Biochemist: The target is a PaREP1 family protein from Vulcanisaeta.

Target sequence: MGPDPISLVNTARRDLQTLVNLVSNYERTKDVTILSNIVKLSLSIYDNAINAFLAVKGIRVKDPEHMSQVAHDFIPSEVASADLRDFLIKCLSQTDCNDDYISARIGELGRLVDYVHSVSTHSAIHRGL

Starting minibinder: NKELKKKIKRTKQWLRAIQDVIDFFEFKMNNGKSVRQKTYQDLKKLYKSFQKKLKRLEKKLKQ

Folding the sequences together gives this model.
Amino acid sequence: MGPDPISLVNTARRDLQTLVNLVSNYERTKDVTILSNIVKLSLSIYDNAINAFLAVKGIRVKDPEHMSQVAHDFIPSEVASADLRDFLIKCLSQTDCNDDYISARIGELGRLVDYVHSVSTHSAIHRGL
Amino acid sequence: NKELKKKIKRTKQWLRAIQDVIDFFEFKMNNGKSVRQKTYQDLKKLYKSFQKKLKRLEKKLKQ
Repeated sequence: MGPDPISLVNTARRDLQTLVNLVSNYERTKDVTILSNIVKLSLSIYDNAINAFLAVKGIRVKDPEHMSQVAHDFIPSEVASADLRDFLIKCLSQTDCNDDYISARIGELGRLVDYVHSVSTHSAIHRGL
Repeated sequence: NKELKKKIKRTKQWLRAIQDVIDFFEFKMNNGKSVRQKTYQDLKKLYKSFQKKLKRLEKKLKQ
């Protein structure tokens, strides 16, 4: 029994504010240690959002490697693309990881978190939580 | 040699950043948490790639 979906989403929302500050600092300094922190926090935010979404929808995924694929079958592509999780490796490889790319992917992550928050709170309201 | 030394320093900084993320994954696994194995393996491959780059740069500096 893990943390409830609303708790996971609220953690992700709080962490997203920290992430925006880290990205601003990276853009100013180009310090690669900040980039590693951006990567770690982004993965945590993404995982929390996906886990919350699957829990709210009552979707059980046996293989953790497939959680993203399964979740994105139900998440509109306009919110976030299925390859969102992979941007983190691209940035570490220094391939096409400029400020515009980071900004776009962080925006996508924000939209995912907002979407999952909306789904989670709407579901809780209907259950009387 | 100034530019080569800069490339070496930068490569070492990237190795530390990549290792930090690998350590994060290993910490989660050591605490019984699931990690995405493909991503973990890709990070380890990336680390090896940067190590090879560093060795080439250091060899070039000695010439």

All structures and binding effects here come from computation, not experiment.

What do the binder mutations R36N and F50Q do to the strength of the complex?

Structural biologist: They strengthen it, by prediction, and this design becomes the reference, the best so far, on which we build. In the binder's loop, R36 touches target Y46 and pairs with D47, but also lies against the positive R85. N36 holds no steady contact, and on helix 2, Q50 only grazes target Q94, where F50 rests. Relieving repulsion may help, but neither mutation is tested alone.

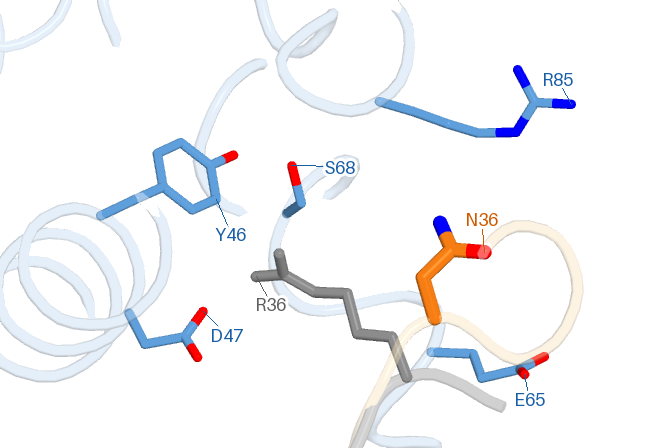
R36N near target Y46, D47 and R85, with the old side chain gray, the new one orange and target residues blue. Each close-up shows one of several predicted models, with close polar atoms joined by dashes; the description keeps to bonds found in a majority of the models.

Biochemist: What is your best estimate of whether K28L strengthens, weakens or preserves binding?

Structural biologist: It weakens it greatly, by this estimate. K28, on helix 1, forms a salt bridge with target D47, while the uncharged leucine finds no lasting partner. Binder F24 also loses target L43. Either loss may contribute.

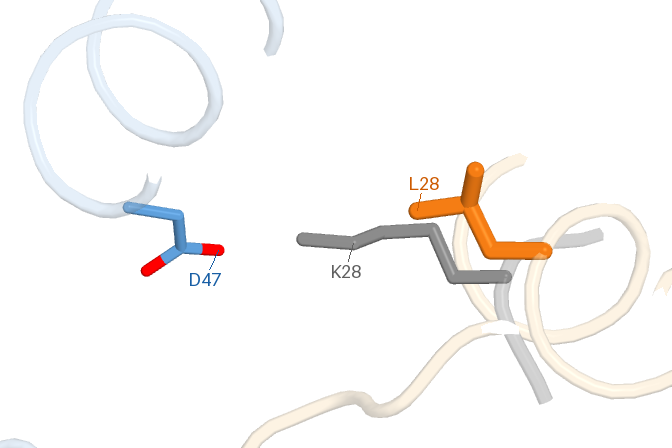
K28L beside target D47.

Biochemist: Would you keep the W14Y design or drop it?

Structural biologist: Keep it as the new reference; predicted binding improves. On helix 1, both rings lie against target V32, L35, L92 and Q94. Binder T11 gains a hydrogen bond to target Q94, and binder Q13 meets target V32, so the smaller ring may let the helix settle differently. Some contacts go, including binder K28's salt bridge, which is evidently dispensable here.

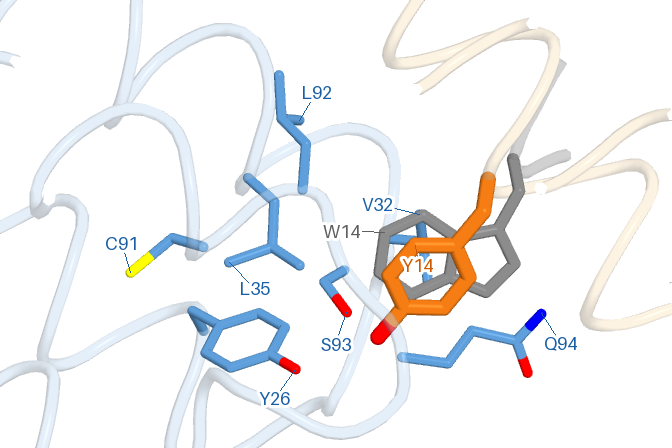
W14Y among target V32, L35, L92 and Q94.

Biochemist: Does T39Q make this a better or a worse binder?

Structural biologist: Neither; it is predicted to stay comparable, so T39 remains. On helix 2, threonine only skims target L43, R85 and I89. The longer glutamine hydrogen-bonds to target R85 and D86 and leans on I89, but these added contacts bring no clear benefit.

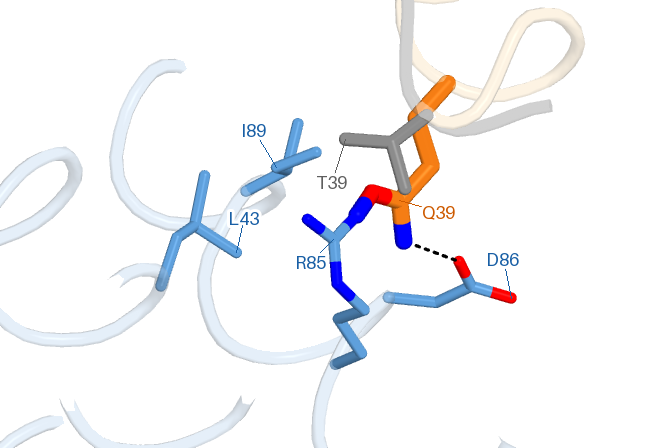
T39Q near target R85, D86 and I89.

Biochemist: Is complex formation favoured or disfavoured by R10E?

Structural biologist: Strongly disfavoured, in the model. R10, on helix 1, merely brushes target Q94, yet with glutamate the binder cannot be placed reliably. Charge reversal may matter, but that faint contact doesn't explain so large an effect.

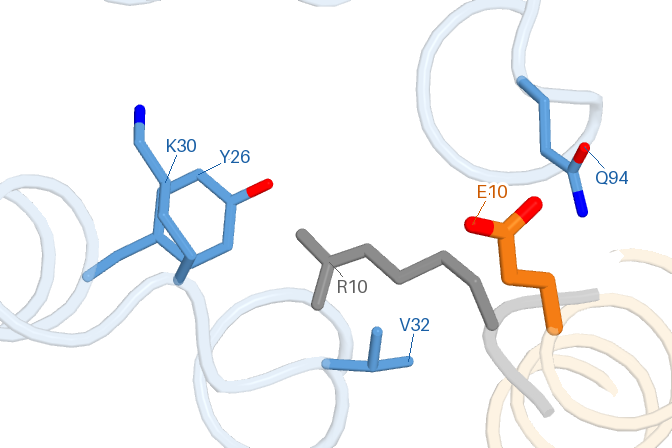
R10E near target K30, V32 and Q94.

Biochemist: What do D20E and F25Y together do to the strength of the complex?

Structural biologist: They weaken it sharply, as computed. On helix 1, D20 rests against target S36, hydrogen-bonds to it and pairs with K40; E20 keeps only the hydrogen bond. F25 presses on target L43, which the more polar Y25 hardly reaches. Binder Q37 also loses its backbone hydrogen bond to target E65. This design can't apportion the blame.

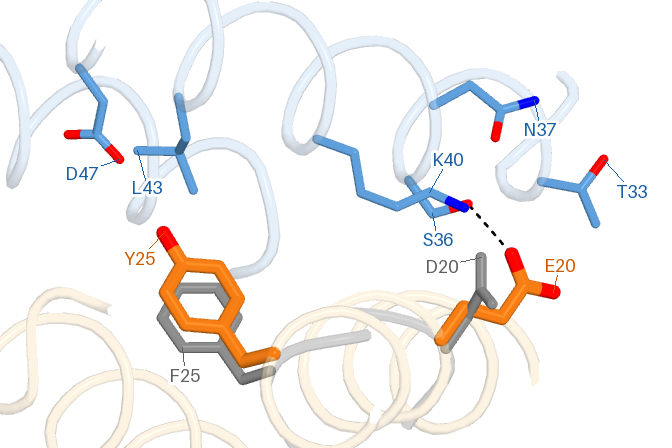
D20E and F25Y with target S36, K40, L43 and D47.

Biochemist: By your estimate, does V21Y strengthen, weaken or preserve binding?

Structural biologist: It weakens it severely, by this estimate. V21, on helix 1, nestles among target S36, V39, K40 and L92, and tyrosine leaves no trustworthy arrangement of the complex. The space probably can't take a large ring.

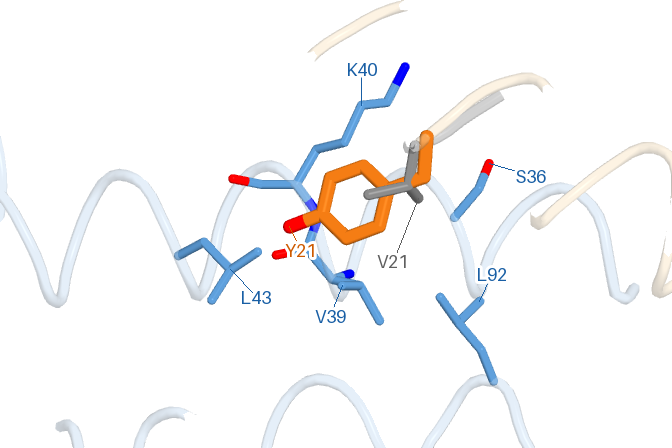
V21Y laid onto the reference's pose, among target S36, V39, K40 and L92.

Biochemist: Would you keep or drop Q13N?

Structural biologist: Either way; predicted binding doesn't shift, and the reference keeps Q13. Both amides touch target V32 from helix 1, so the shorter one seems sufficient.

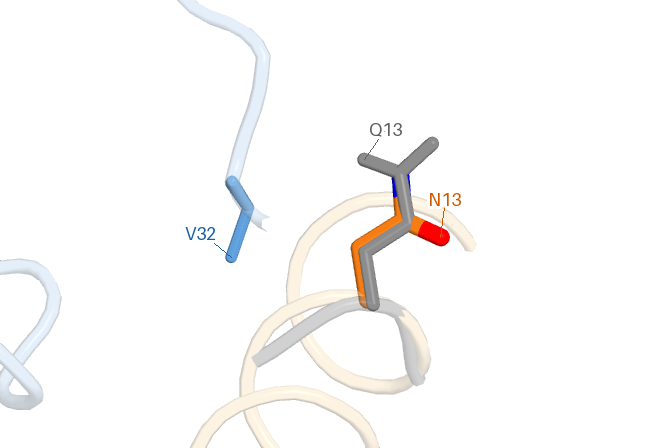
Q13N beside target V32.

Biochemist: Do I18Y and F24D make a better or a worse binder?

Structural biologist: A far worse one, by prediction. On helix 1, I18 grazes target L92 and F24 lies along target K40; the mutated binder has no dependable placement. Aspartate could in principle pair with lysine, but it gives up a broad nonpolar face, while tyrosine adds bulk. Either could be responsible.

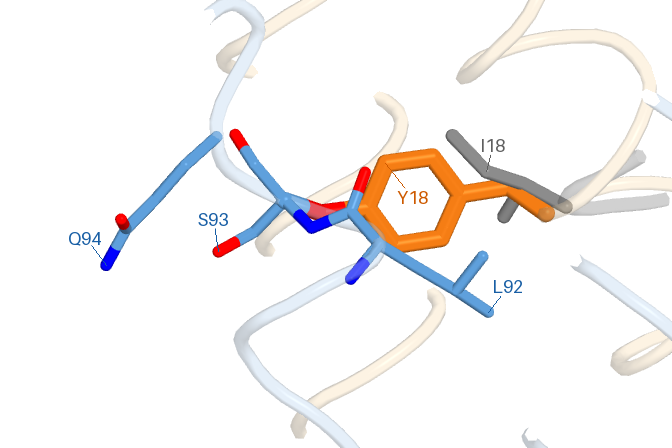
I18Y near target L92, S93 and Q94.

Biochemist: Does K38V favour or disfavour complex formation?

Structural biologist: It disfavours it, in the model. K38, on helix 2, forms a salt bridge with target D86, whereas valine rests against target E65. Binder V21 also loses target L92. New hydrogen bonds from binder T39 and Q50 apparently don't make up for these losses.

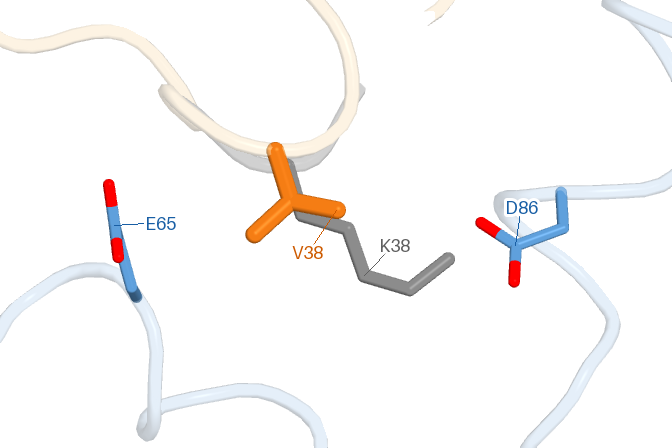
K38V with target E65 and D86.

Biochemist: How do R10G and I18M affect the strength of the complex?

Structural biologist: They are predicted to weaken it greatly. The original helix 1 residues only skim target Q94 and L92, respectively, yet no convincing complex emerges after the changes. Glycine may destabilize the helix, or the arginine's charge may matter, which would also fit R10E. I18M can't be excluded.

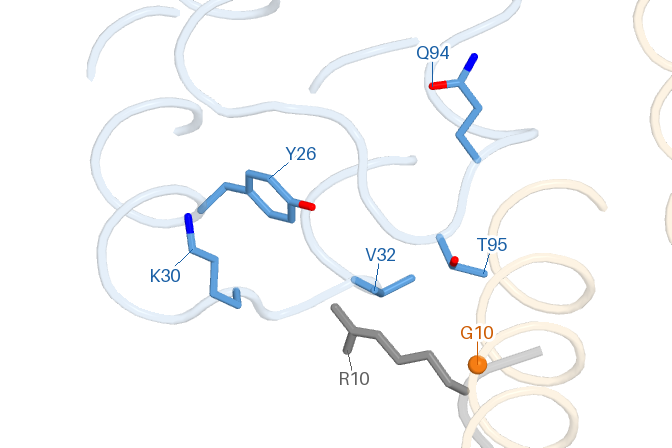
R10G near target K30, V32 and Q94.

Biochemist: What is your estimate for V21F: stronger, weaker or preserved binding?

Structural biologist: Much weaker, by this estimate. Valine's fit among target S36, V39, K40 and L92 again gives way to an uncertain placement. Phenylalanine lacks tyrosine's hydroxyl, so bulk is the likelier problem for both.

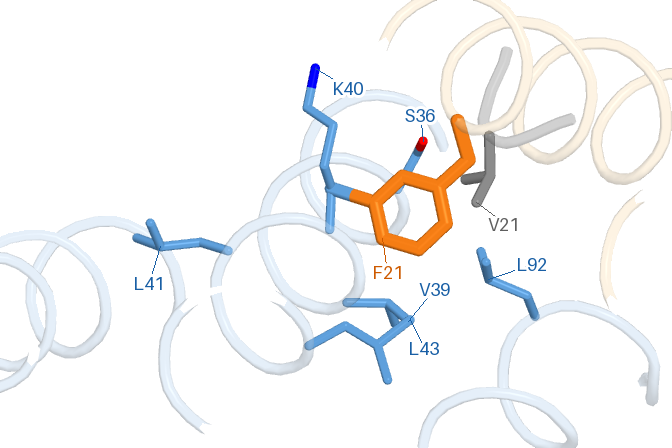
V21F among target S36, V39, K40 and L92.

Biochemist: Would you keep the design with Q37H and D42Y?

Structural biologist: Either way; computed binding is about level, so the reference stands. On helix 2, H37 retains Q37's contacts with target E65, including a backbone hydrogen bond that needs no particular side chain. Y42 removes a negative charge near target D86 and meets I89, which looks helpful but brings no net gain in this pair.

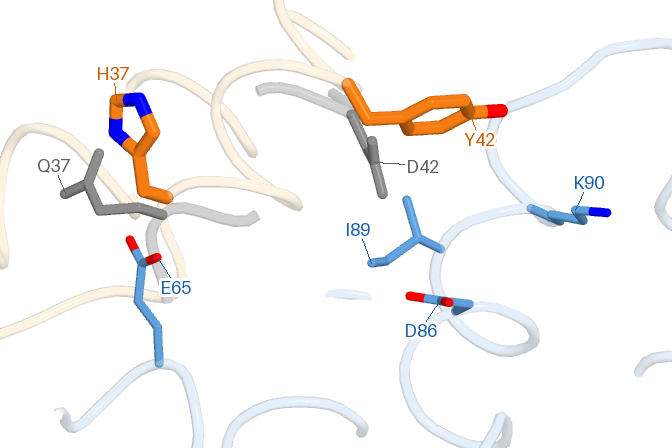
Q37H and D42Y with target E65, D86 and I89.

Biochemist: Does F24W turn this into a better or a worse binder?

Structural biologist: A better binder, by prediction, and the new reference. From helix 1, F24 covers target K40, while W24 spans both K40 and L43. Binder T39 also settles against target I89. The larger ring probably buries more of the leucine and of the lysine's nonpolar stem.

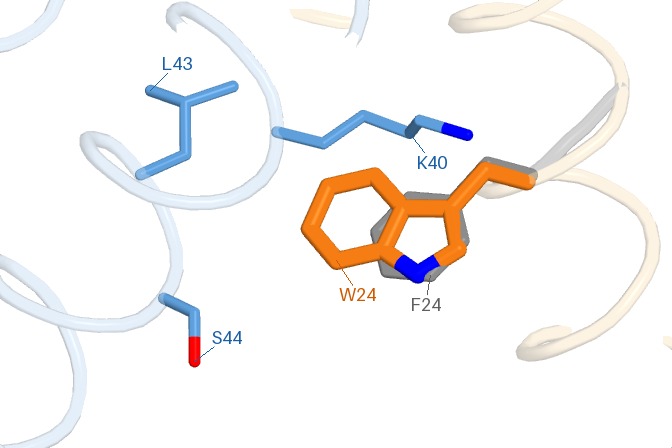
F24W beside target K40, L43 and S44.

Biochemist: Is complex formation favoured or disfavoured by L46K?

Structural biologist: Neither; modelled formation is unaffected, and L46 stays. On helix 2, leucine touches target L92, whereas lysine lies against target I89. Binder I18 picks up the contact with L92, perhaps compensating.

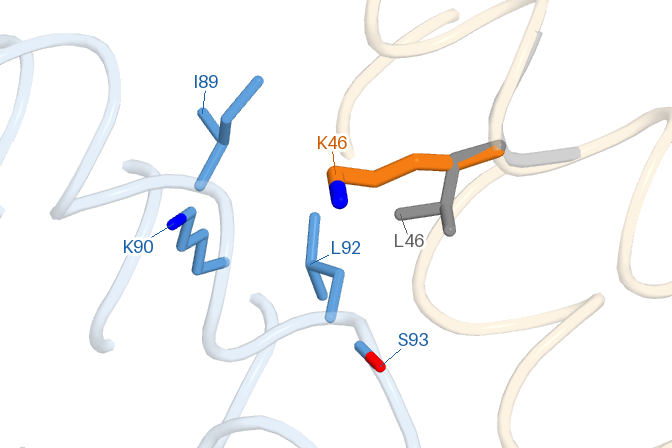
L46K near target I89, L92 and S93.

Biochemist: What does D20E alone do to the strength of the complex?

Structural biologist: Nothing notable, as computed, so D20 stays. Glutamate keeps the hydrogen bond and packing with target S36 but loses the salt bridge to K40. That points to F25Y, or the combination, in the earlier pair, although the reference has since gained W24.

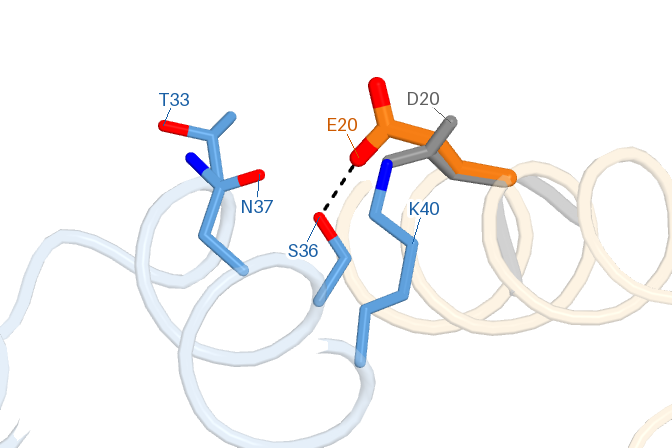
D20E near target S36 and K40.

Biochemist: Would you estimate that A17R with I18V strengthens, weakens or preserves binding?

Structural biologist: It weakens it greatly, by this estimate. On helix 1, A17 lightly touches target V32, S36 and L92, and binder I18 skims that same leucine. The new design finds no reliable position. Arginine may be too large for alanine's space, but its effect isn't isolated.

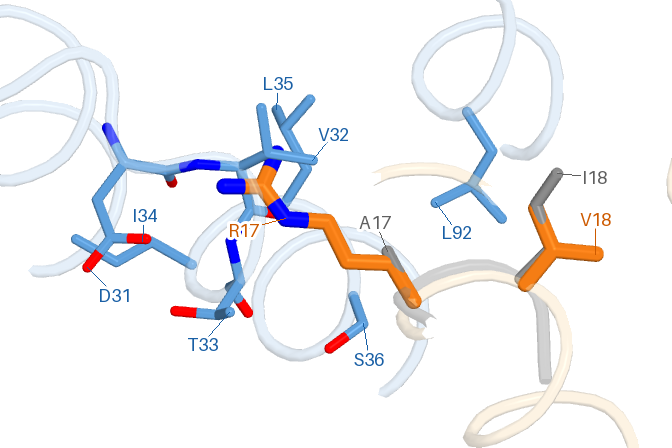
A17R and I18V laid onto the reference's pose, near target V32, S36 and L92.

Biochemist: Which design is best overall?

Structural biologist: The one carrying W14Y, F24W, R36N and F50Q. It is predicted to bind far better than the start, with a confidently modelled interface.

Final sequence: NKELKKKIKRTKQYLRAIQDVIDWFEFKMNNGKSVNQKTYQDLKKLYKSQQKKLKRLEKKLKQ

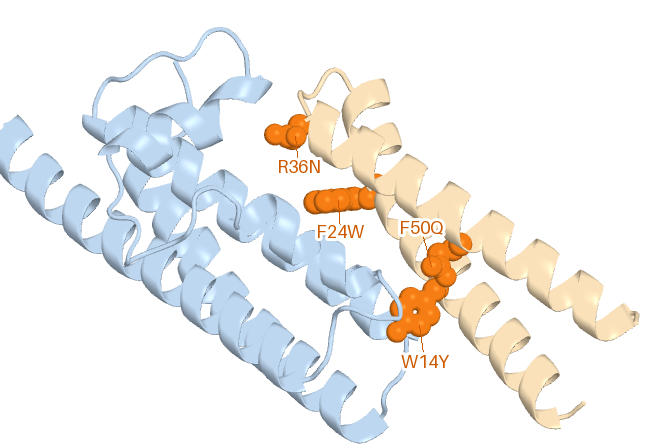
The final complex, with the target pale blue, the binder pale orange and the side chains that differ from the start as orange spheres.

Biochemist: What does this target want from a binder?

Structural biologist: The predictions favour carefully sized side chains on helix 1: tyrosine at 14 against target V32, L35 and L92, a compact valine at 21 by target V39, and tryptophan at 24 across target K40 and L43. Binder F25 also covers that leucine, either acidic residue at 20 can hydrogen-bond to target S36, and binder T11 and Q50 hydrogen-bond to target Q94.

On helix 2, they favour backbone hydrogen bonds from 37 and 38 to target E65, and lysine at 38 facing target D86. Binder T39 and L43 cover target I89. A neutral residue at loop position 36 may suit target R85, while binder positions 13, 37, 39, 42 and 46 tolerate the changes tried.

They argue against aromatic rings at 21, glutamate at 10, leucine at 28 and valine at 38. Glycine at 10, arginine at 17, replacements at 18, aspartate at 24 and tyrosine at 25 are suspect too, though each appears only alongside another mutation.